User: Which surface of the large ribosomal subunit protein uL6, from Chloroflexus aggregans, does this minibinder cover?

Target: MSRIGKRPITVPKGVQVTIGEQNLVTVKGPKGTLTQKLHPDMIIKQEGDVITVQRPSDEKLHRSLHGLTRTLINNMIVGVTQGWQRALEINGVGYRAQLEGKTLVLNLGFSHPVRIEPPPNISYIVGERKSANDPLSLTVVGIDKQQVGEEAARIRSLRPPEPYKGKGIKYLEEKIRRKAGKAGKAK

Starting binder: DEEEKERLRRIDHSLFIILIILKEMLDEAEERNPNGESEEGVRRIIILLRLIRITQRLLIEIAERMMQ

Backbone model:
Amino acid sequence: MSRIGKRPITVPKGVQVTIGEQNLVTVKGPKGTLTQKLHPDMIIKQEGDVITVQRPSDEKLHRSLHGLTRTLINNMIVGVTQGWQRALEINGVGYRAQLEGKTLVLNLGFSHPVRIEPPPNISYIVGERKSANDPLSLTVVGIDKQQVGEEAARIRSLRPPEPYKGKGIKYLEEKIRRKAGKAGKAK
Amino acid sequence: DEEEKERLRRIDHSLFIILIILKEMLDEAEERNPNGESEEGVRRIIILLRLIRITQRLLIEIAERMMQ
């Protein structure tokens, strides 16, 4: 039974991985730097452009920690090289999004615009709307996979898509099931 | 001092168990709602991502305190 794990992790050129005390791992690349505390029982070694993670036993806990450790390292490497993105679409006449400097400003039918300051390592890309009926593109960009996911979901939650006309903010890949209008049905 | 380091090791262990559980819950939630089409699924994913990030931050603090 191998304790090294089945696949080594390749470190691309331009990426520096530092394995510190207590498995405090720092990954530096073209897009930035990430740090993550990994379980101290995992044996993390870099030889050339390959990182291996060994677990000290085949117990269920160590197998789970082994998988987690490999996933976290891989996500950091991808984040500092390619980055992570989550695309959103804004649907609705009168809904707008723009950038004022780095601040995302959303007009979503509330009495005031929603202003979102990007957290560190997060940025927003606002696309152009060709006509009033076209969706407006909004992409959350960052190096931390979980942070990008959380920010995208938080923005979507400001105006989730409503089922009757599809107004709101949705993920690019999201399909919205529409319902008949409530005024047309007895309750 | 050695008593505090042992306490920090126990906390560290507990946080990793929580992180494993949260990761498994997140994987399951994403598998059930891959395109964000369930509102309950989206809210669950938000909470799980927040808890994972909080847990990761706490683990870094533990590491820093263990190194004095």

Advisor: The binder's first helix lies along target residues K37 to H39 and a helical patch containing L65 and L68. Its second helix crosses the target helix bearing Q146, E150 and R156, and its connecting loop reaches target E173 and K175. All structures and outcomes here come from prediction, not measurement, and real binding may differ.

User: The starting binder is the parent, the best design so far, against which a round is judged. What do E37Y and M66E do?

Advisor: Predicted binding is essentially unchanged. In the binder's loop, E37 rests against target K175, whereas Y37 meets target Y171 and E174 and forms backbone hydrogen bonds with R156 and E174. Binder E66 hydrogen-bonds to target Q22, which methionine only grazes. These gains may be offset by the loss of binder K23's contact with target T71 and binder E39's salt bridge to target R156. Neither mutation is kept.

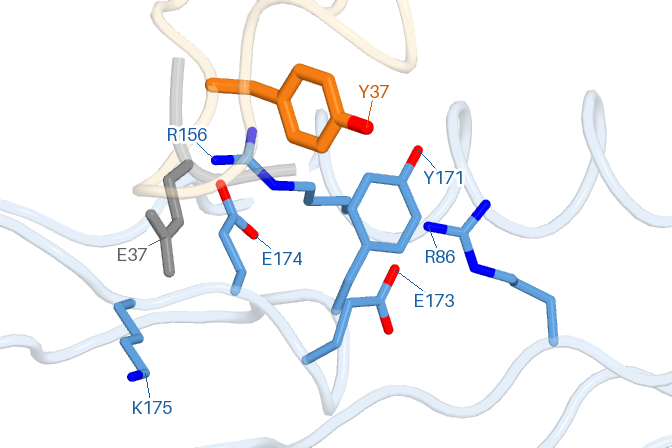
E37Y near target R156, Y171, E174 and K175, with the old side chain gray, the new one orange and target residues blue. Only one of the repeated predictions is pictured each time, with dashes for its possible hydrogen bonds; the text counts only contacts that most of the models share.

User: What about E37K with E39G?

Advisor: Computed binding goes down. Neither new residue holds a lasting contact, so the binder gives up its touch on target K175 and its salt bridge to target R156. Lysine may be unwelcome near those positive residues, and glycine may loosen the second helix, but their effects can't be separated.

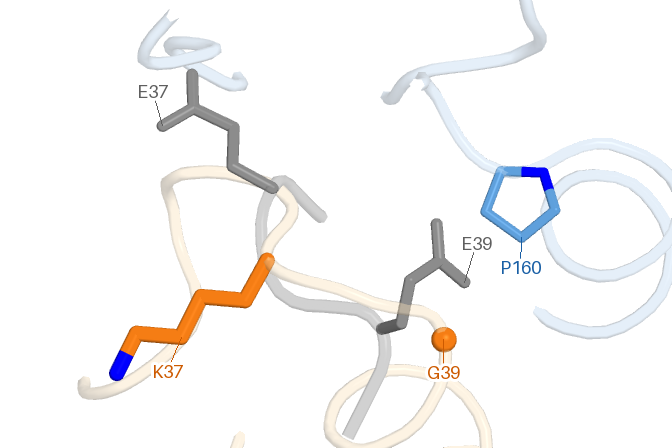
E39G and E37K near target P160, with the old binder overlaid on the new pose.

User: How does R50W fare?

Advisor: It weakens predicted binding. Binder R50, in the second helix, forms a salt bridge with target E150, though it also sits near the positive target R154. Tryptophan still leans on E150 but cannot pair with its charge, and binder E39's bridge to target R156 goes too. A large aromatic ring seems ill suited to this charged patch.

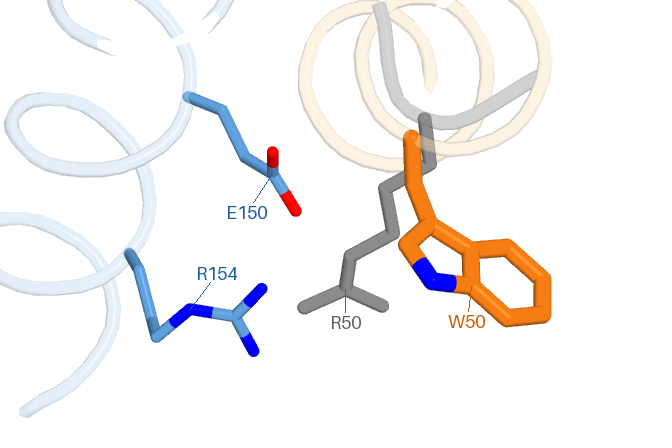
R50W beside target E150 and R154.

User: And L19P, in the first helix?

Advisor: Computed binding drops sharply. Binder L19 lies against target L68, while proline meets target S64 instead and the binder settles differently. Binder F16 leaves target K37 and L38, and binder D12 loses its bridge to K37. Proline lacks the backbone hydrogen a helix needs, so distortion is a likely cause.

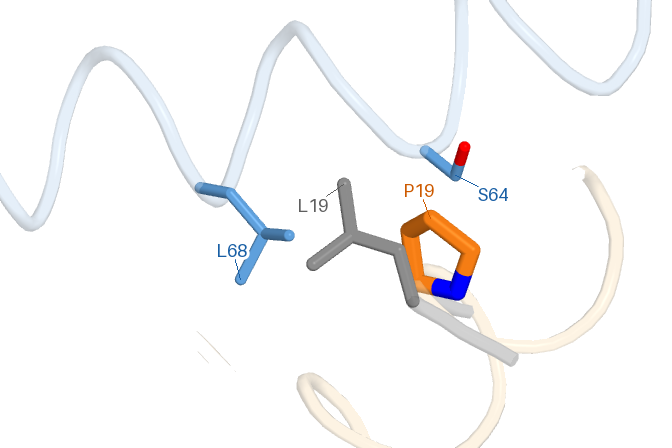
L19P with target S64 and L68, the old binder superimposed on the new pose.

User: Next door, what does I20T do?

Advisor: Predicted binding is much weaker. Binder I20 nestles against target S64 and L65; with threonine, the binder can't be placed reliably. Both side chains branch near the backbone, but threonine is smaller and polar, which suggests this spot needs hydrophobic bulk.

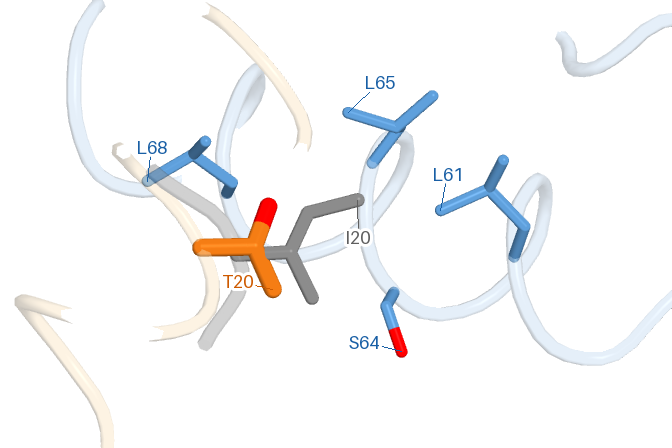
I20T among target L61, S64, L65 and L68.

User: What happens with E24L and I52K?

Advisor: Together they send computed binding far down. In the parent, binder E24 only brushes target S64, and binder I52 only brushes target Q146. The variant's position is too uncertain to give new contacts. Lysine may bring a charge too near target L68 and L72, or disturb the binder's own core, but neither mutation is isolated.

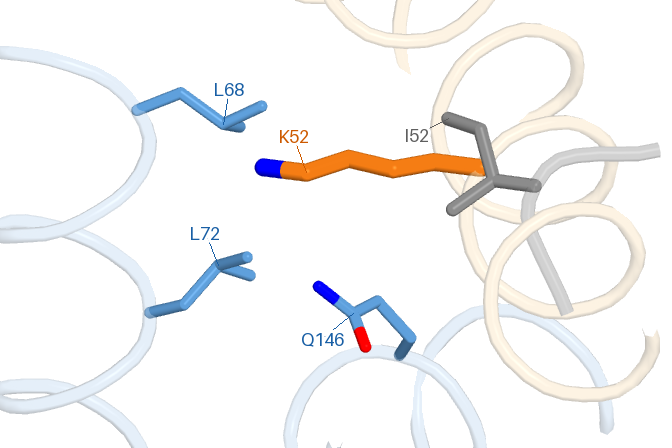
I52K near target L68, L72 and Q146.

User: What about D12V?

Advisor: Computed binding holds about level. Binder D12, in the first helix, forms a salt bridge with target K37, while valine just skims K37 and P40. Other contacts come and go, with binder F16 now reaching target L68. The bridge appears dispensable here, but the parent stays.

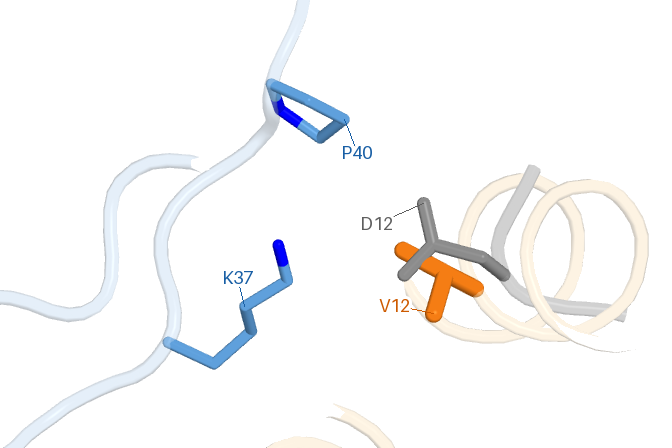
D12V beside target K37 and P40.

User: And F16D with L49I?

Advisor: Predicted binding becomes far weaker. Binder F16 fits against target K37, L38, H39 and L65, and binder L49 covers target Q146, G149 and E150. No dependable arrangement emerges for the variant. Replacing a well-surrounded ring with a small charged group is the likelier problem, though L49I may contribute.

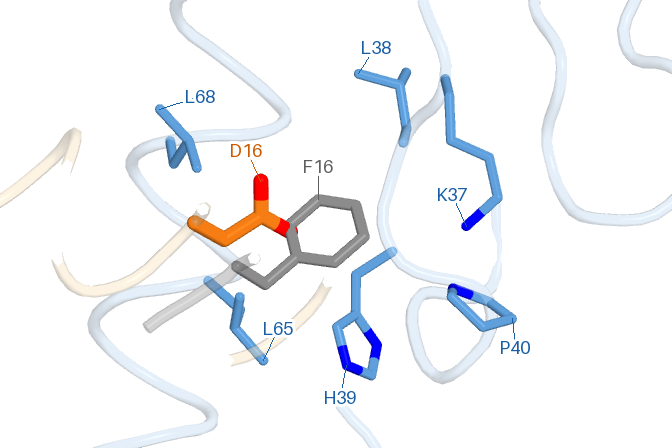
F16D with target K37, L38, H39 and L65, the variant overlaid on the earlier design's pose.

User: What does E39F do?

Advisor: Computed binding falls. Binder E39 pairs with target R156, despite the nearby negative target E174; phenylalanine lies against target P160 instead. The ring may suit these charged surroundings poorly. The lost bridge is an incomplete explanation, since it also vanishes with D12V at no clear cost.

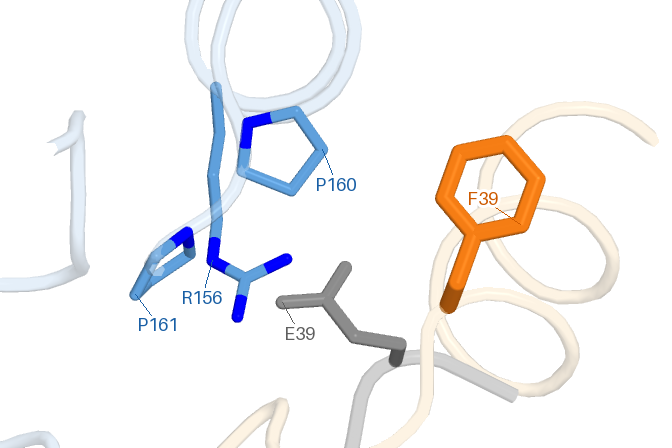
E39F near target R156, P160 and P161.

User: How about L59F, in the second helix?

Advisor: The result is much weaker predicted binding. Binder L59 rests against target K37, and with phenylalanine there is no trustworthy placement of the binder. Both residues are hydrophobic, so the wider, rigid ring may simply not fit.

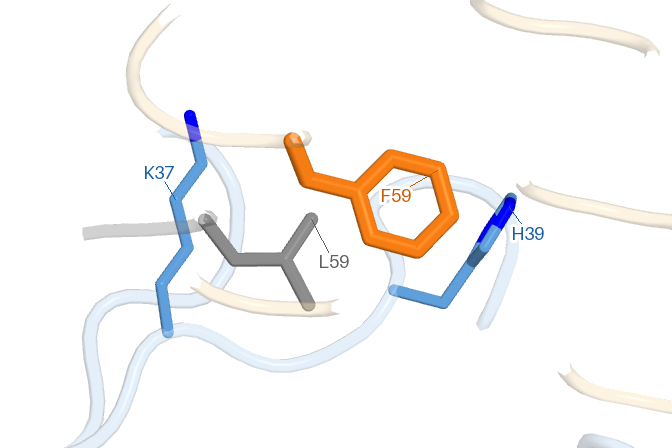
L59F beside target K37 and H39.

User: What comes of N35Y with L49N?

Advisor: Predicted binding hardly moves. Binder loop residue 35 trades target E173 for E174 and K175. Binder N49 keeps only target E150 of leucine's partners, while binder I52 moves against target Q146. Position 49 may tolerate a polar residue, unless the tyrosine is masking a loss. Neither is carried forward.

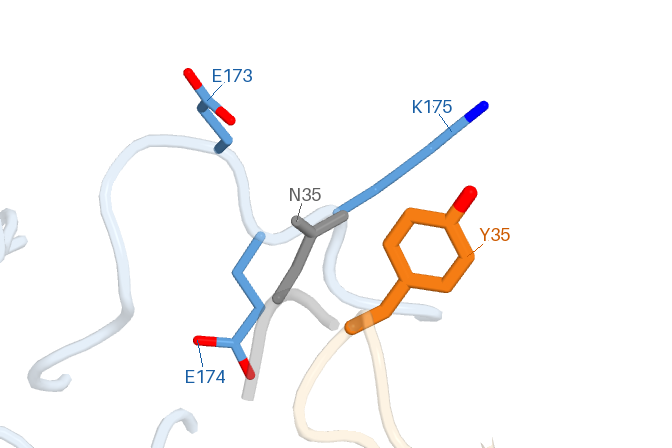
N35Y with target E173, E174 and K175, the old binder overlaid on the new pose.

User: And D12E with H13E?

Advisor: Computed binding goes up. Binder E12 preserves the salt bridge to target K37 with a longer side chain. Binder H13 hardly reaches target L61, whereas E13 hydrogen-bonds to target H39. That bond is a plausible source of the gain, although the mutations arrive together. Both enter the new parent.

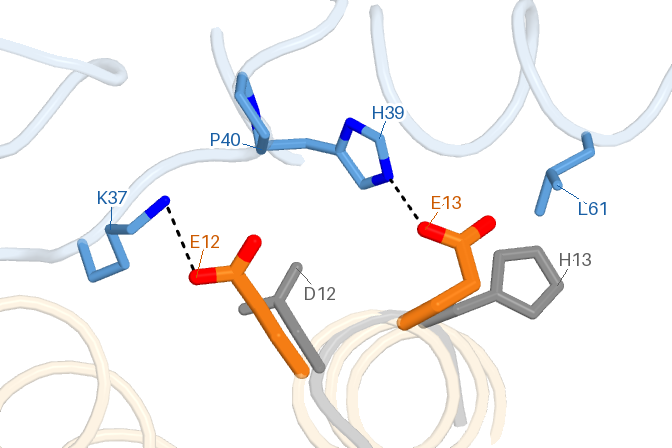
D12E and H13E near target K37, H39, P40 and L61.

User: On that parent, what does F16W do?

Advisor: It makes predicted binding far weaker. Binder W16 retains phenylalanine's contacts with target K37, L38, H39 and L65, and adds L68. The contacts alone don't explain the drop. The larger ring may strain a snug site, so touching more residues need not mean fitting better.

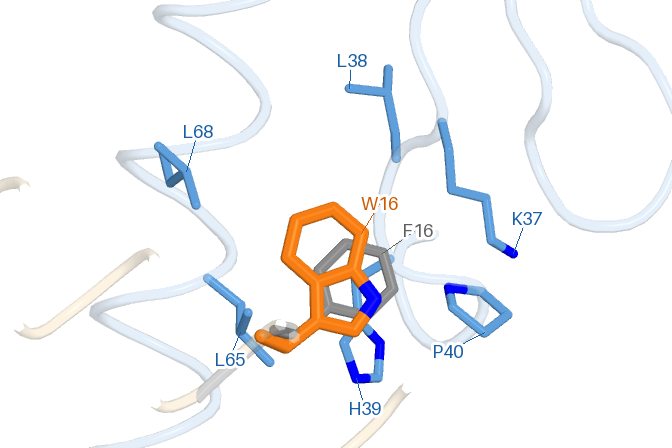
F16W among target K37, L38, H39, L65 and L68.

User: What about V42N?

Advisor: Predicted binding is stronger. Binder V42, early in the second helix, leans on target R156. Asparagine instead meets target Y171 and hydrogen-bonds to target E174. Nearby, binder E37 gains a backbone-to-backbone hydrogen bond with target K175, and binder E39 reaches target E174 and I176. A small polar group seems to suit this polar edge, and N42 joins the parent.

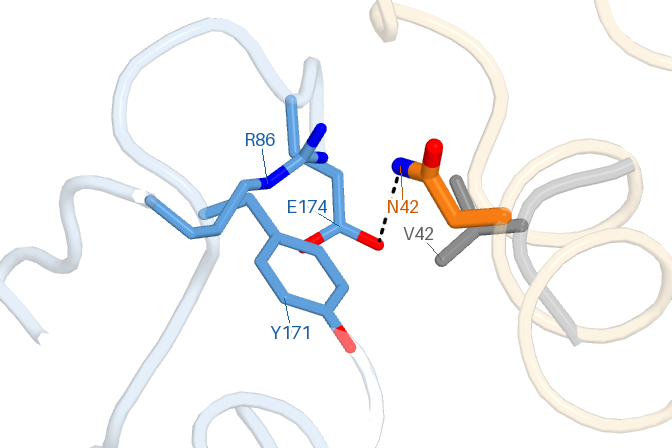
V42N near target R86, Y171 and E174, with the old binder superimposed on the new pose.

User: How do E13Y and N35Y fare together?

Advisor: Computed binding goes down steeply. Binder Y13 lies against target L61, abandoning glutamate's hydrogen bond to target H39. Binder Y35, like the asparagine here, makes only glancing contact, and binder E37 loses its backbone bond and salt bridge to target K175. N35Y appears in an earlier neutral pair, which casts suspicion on E13Y, but that round has a different parent.

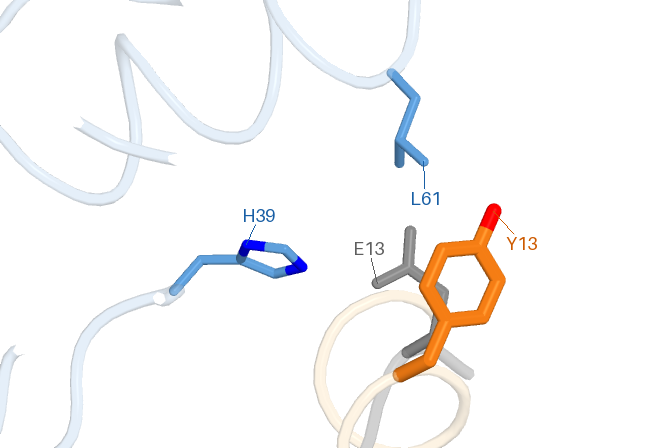
E13Y beside target H39 and L61.

User: And R53A?

Advisor: Predicted binding weakens. Binder R53 stretches from the second helix across target Q146 and Q147 and forms a salt bridge with target E150. Alanine scarcely reaches E150, and some binder contacts with target E174 and K175 also lapse. Arginine's length and charge probably both matter.

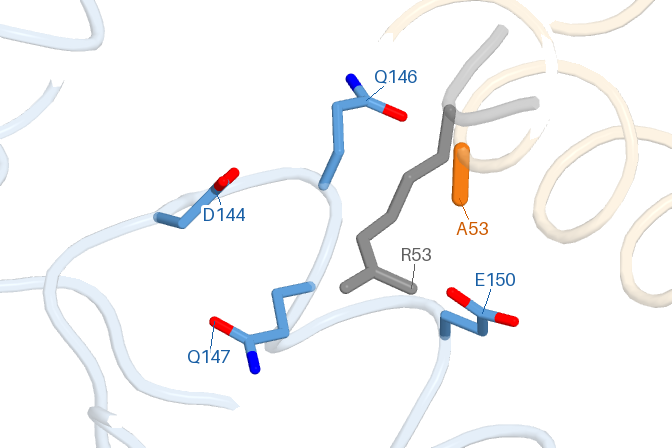
R53A with target D144, Q146, Q147 and E150.

User: What does K23F do?

Advisor: It raises computed binding. Binder K23, in the first helix, touches target L68 and T71. Phenylalanine keeps L68 and reaches target L72 and Q146, plausibly covering the two leucines better than a charged side chain can. Binder E37 also rearranges, losing its salt bridge to target K175 but hydrogen-bonding to that residue's backbone. F23 is carried forward.

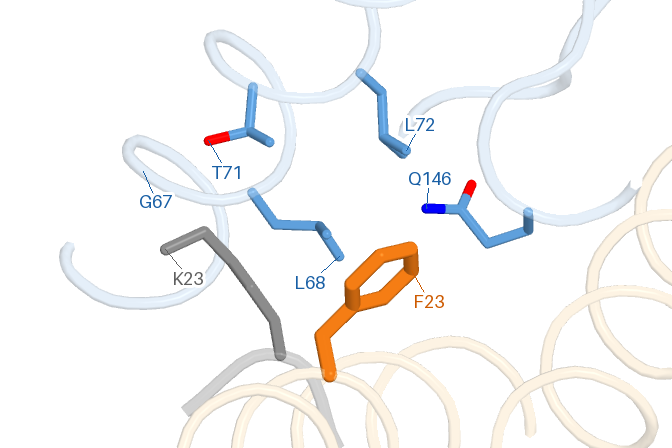
K23F among target L68, T71, L72 and Q146.

User: And R9S?

Advisor: Predicted binding stays about the same. Neither arginine nor serine at this first-helix position maintains contact with the target, which probably explains the indifference. The parent keeps R9.

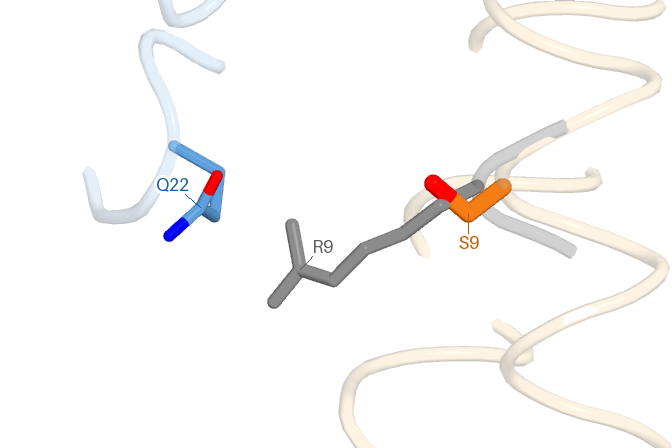
R9S with target Q22.

User: Which design comes out best overall?

Advisor: The one carrying D12E, H13E, V42N and K23F. Its predicted binding is much stronger than the starting binder's, and its interface is modelled with confidence.

Final binder: DEEEKERLRRIEESLFIILIILFEMLDEAEERNPNGESEEGNRRIIILLRLIRITQRLLIEIAERMMQ

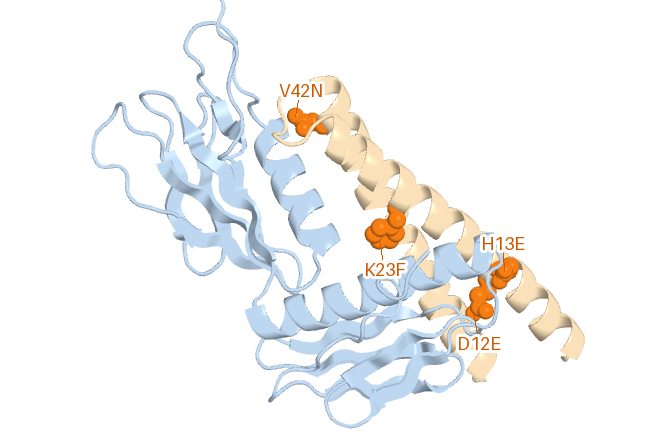
The whole final complex, with the target pale blue, the binder pale orange and side chains that differ from the start as orange spheres.

User: What does this target want from a binder?

Advisor: The predictions favor a well-fitted hydrophobic face on the first helix: binder F16, L19, I20 and F23, covering target L38, L65, L68 and L72. On the second helix, they favor leucine over phenylalanine at 59, against target K37.

Around that face they favor polar partners. Binder E12 and E13 meet target K37 and H39, although the bridge at 12 looks optional. Arginines at binder 50 and 53 face target E150, and binder E39 pairs with target R156. Asparagine is preferred to valine at 42, though its contacts with target Y171 and E174 are not evident in the final model.

The predictions argue against proline at binder 19, threonine at 20, alanine at 53, oversized rings at 16 and 59, and aromatic replacements for the charges at 39 and 50. A charge at 16 or 52 is also suspect, but that evidence comes only from paired mutations.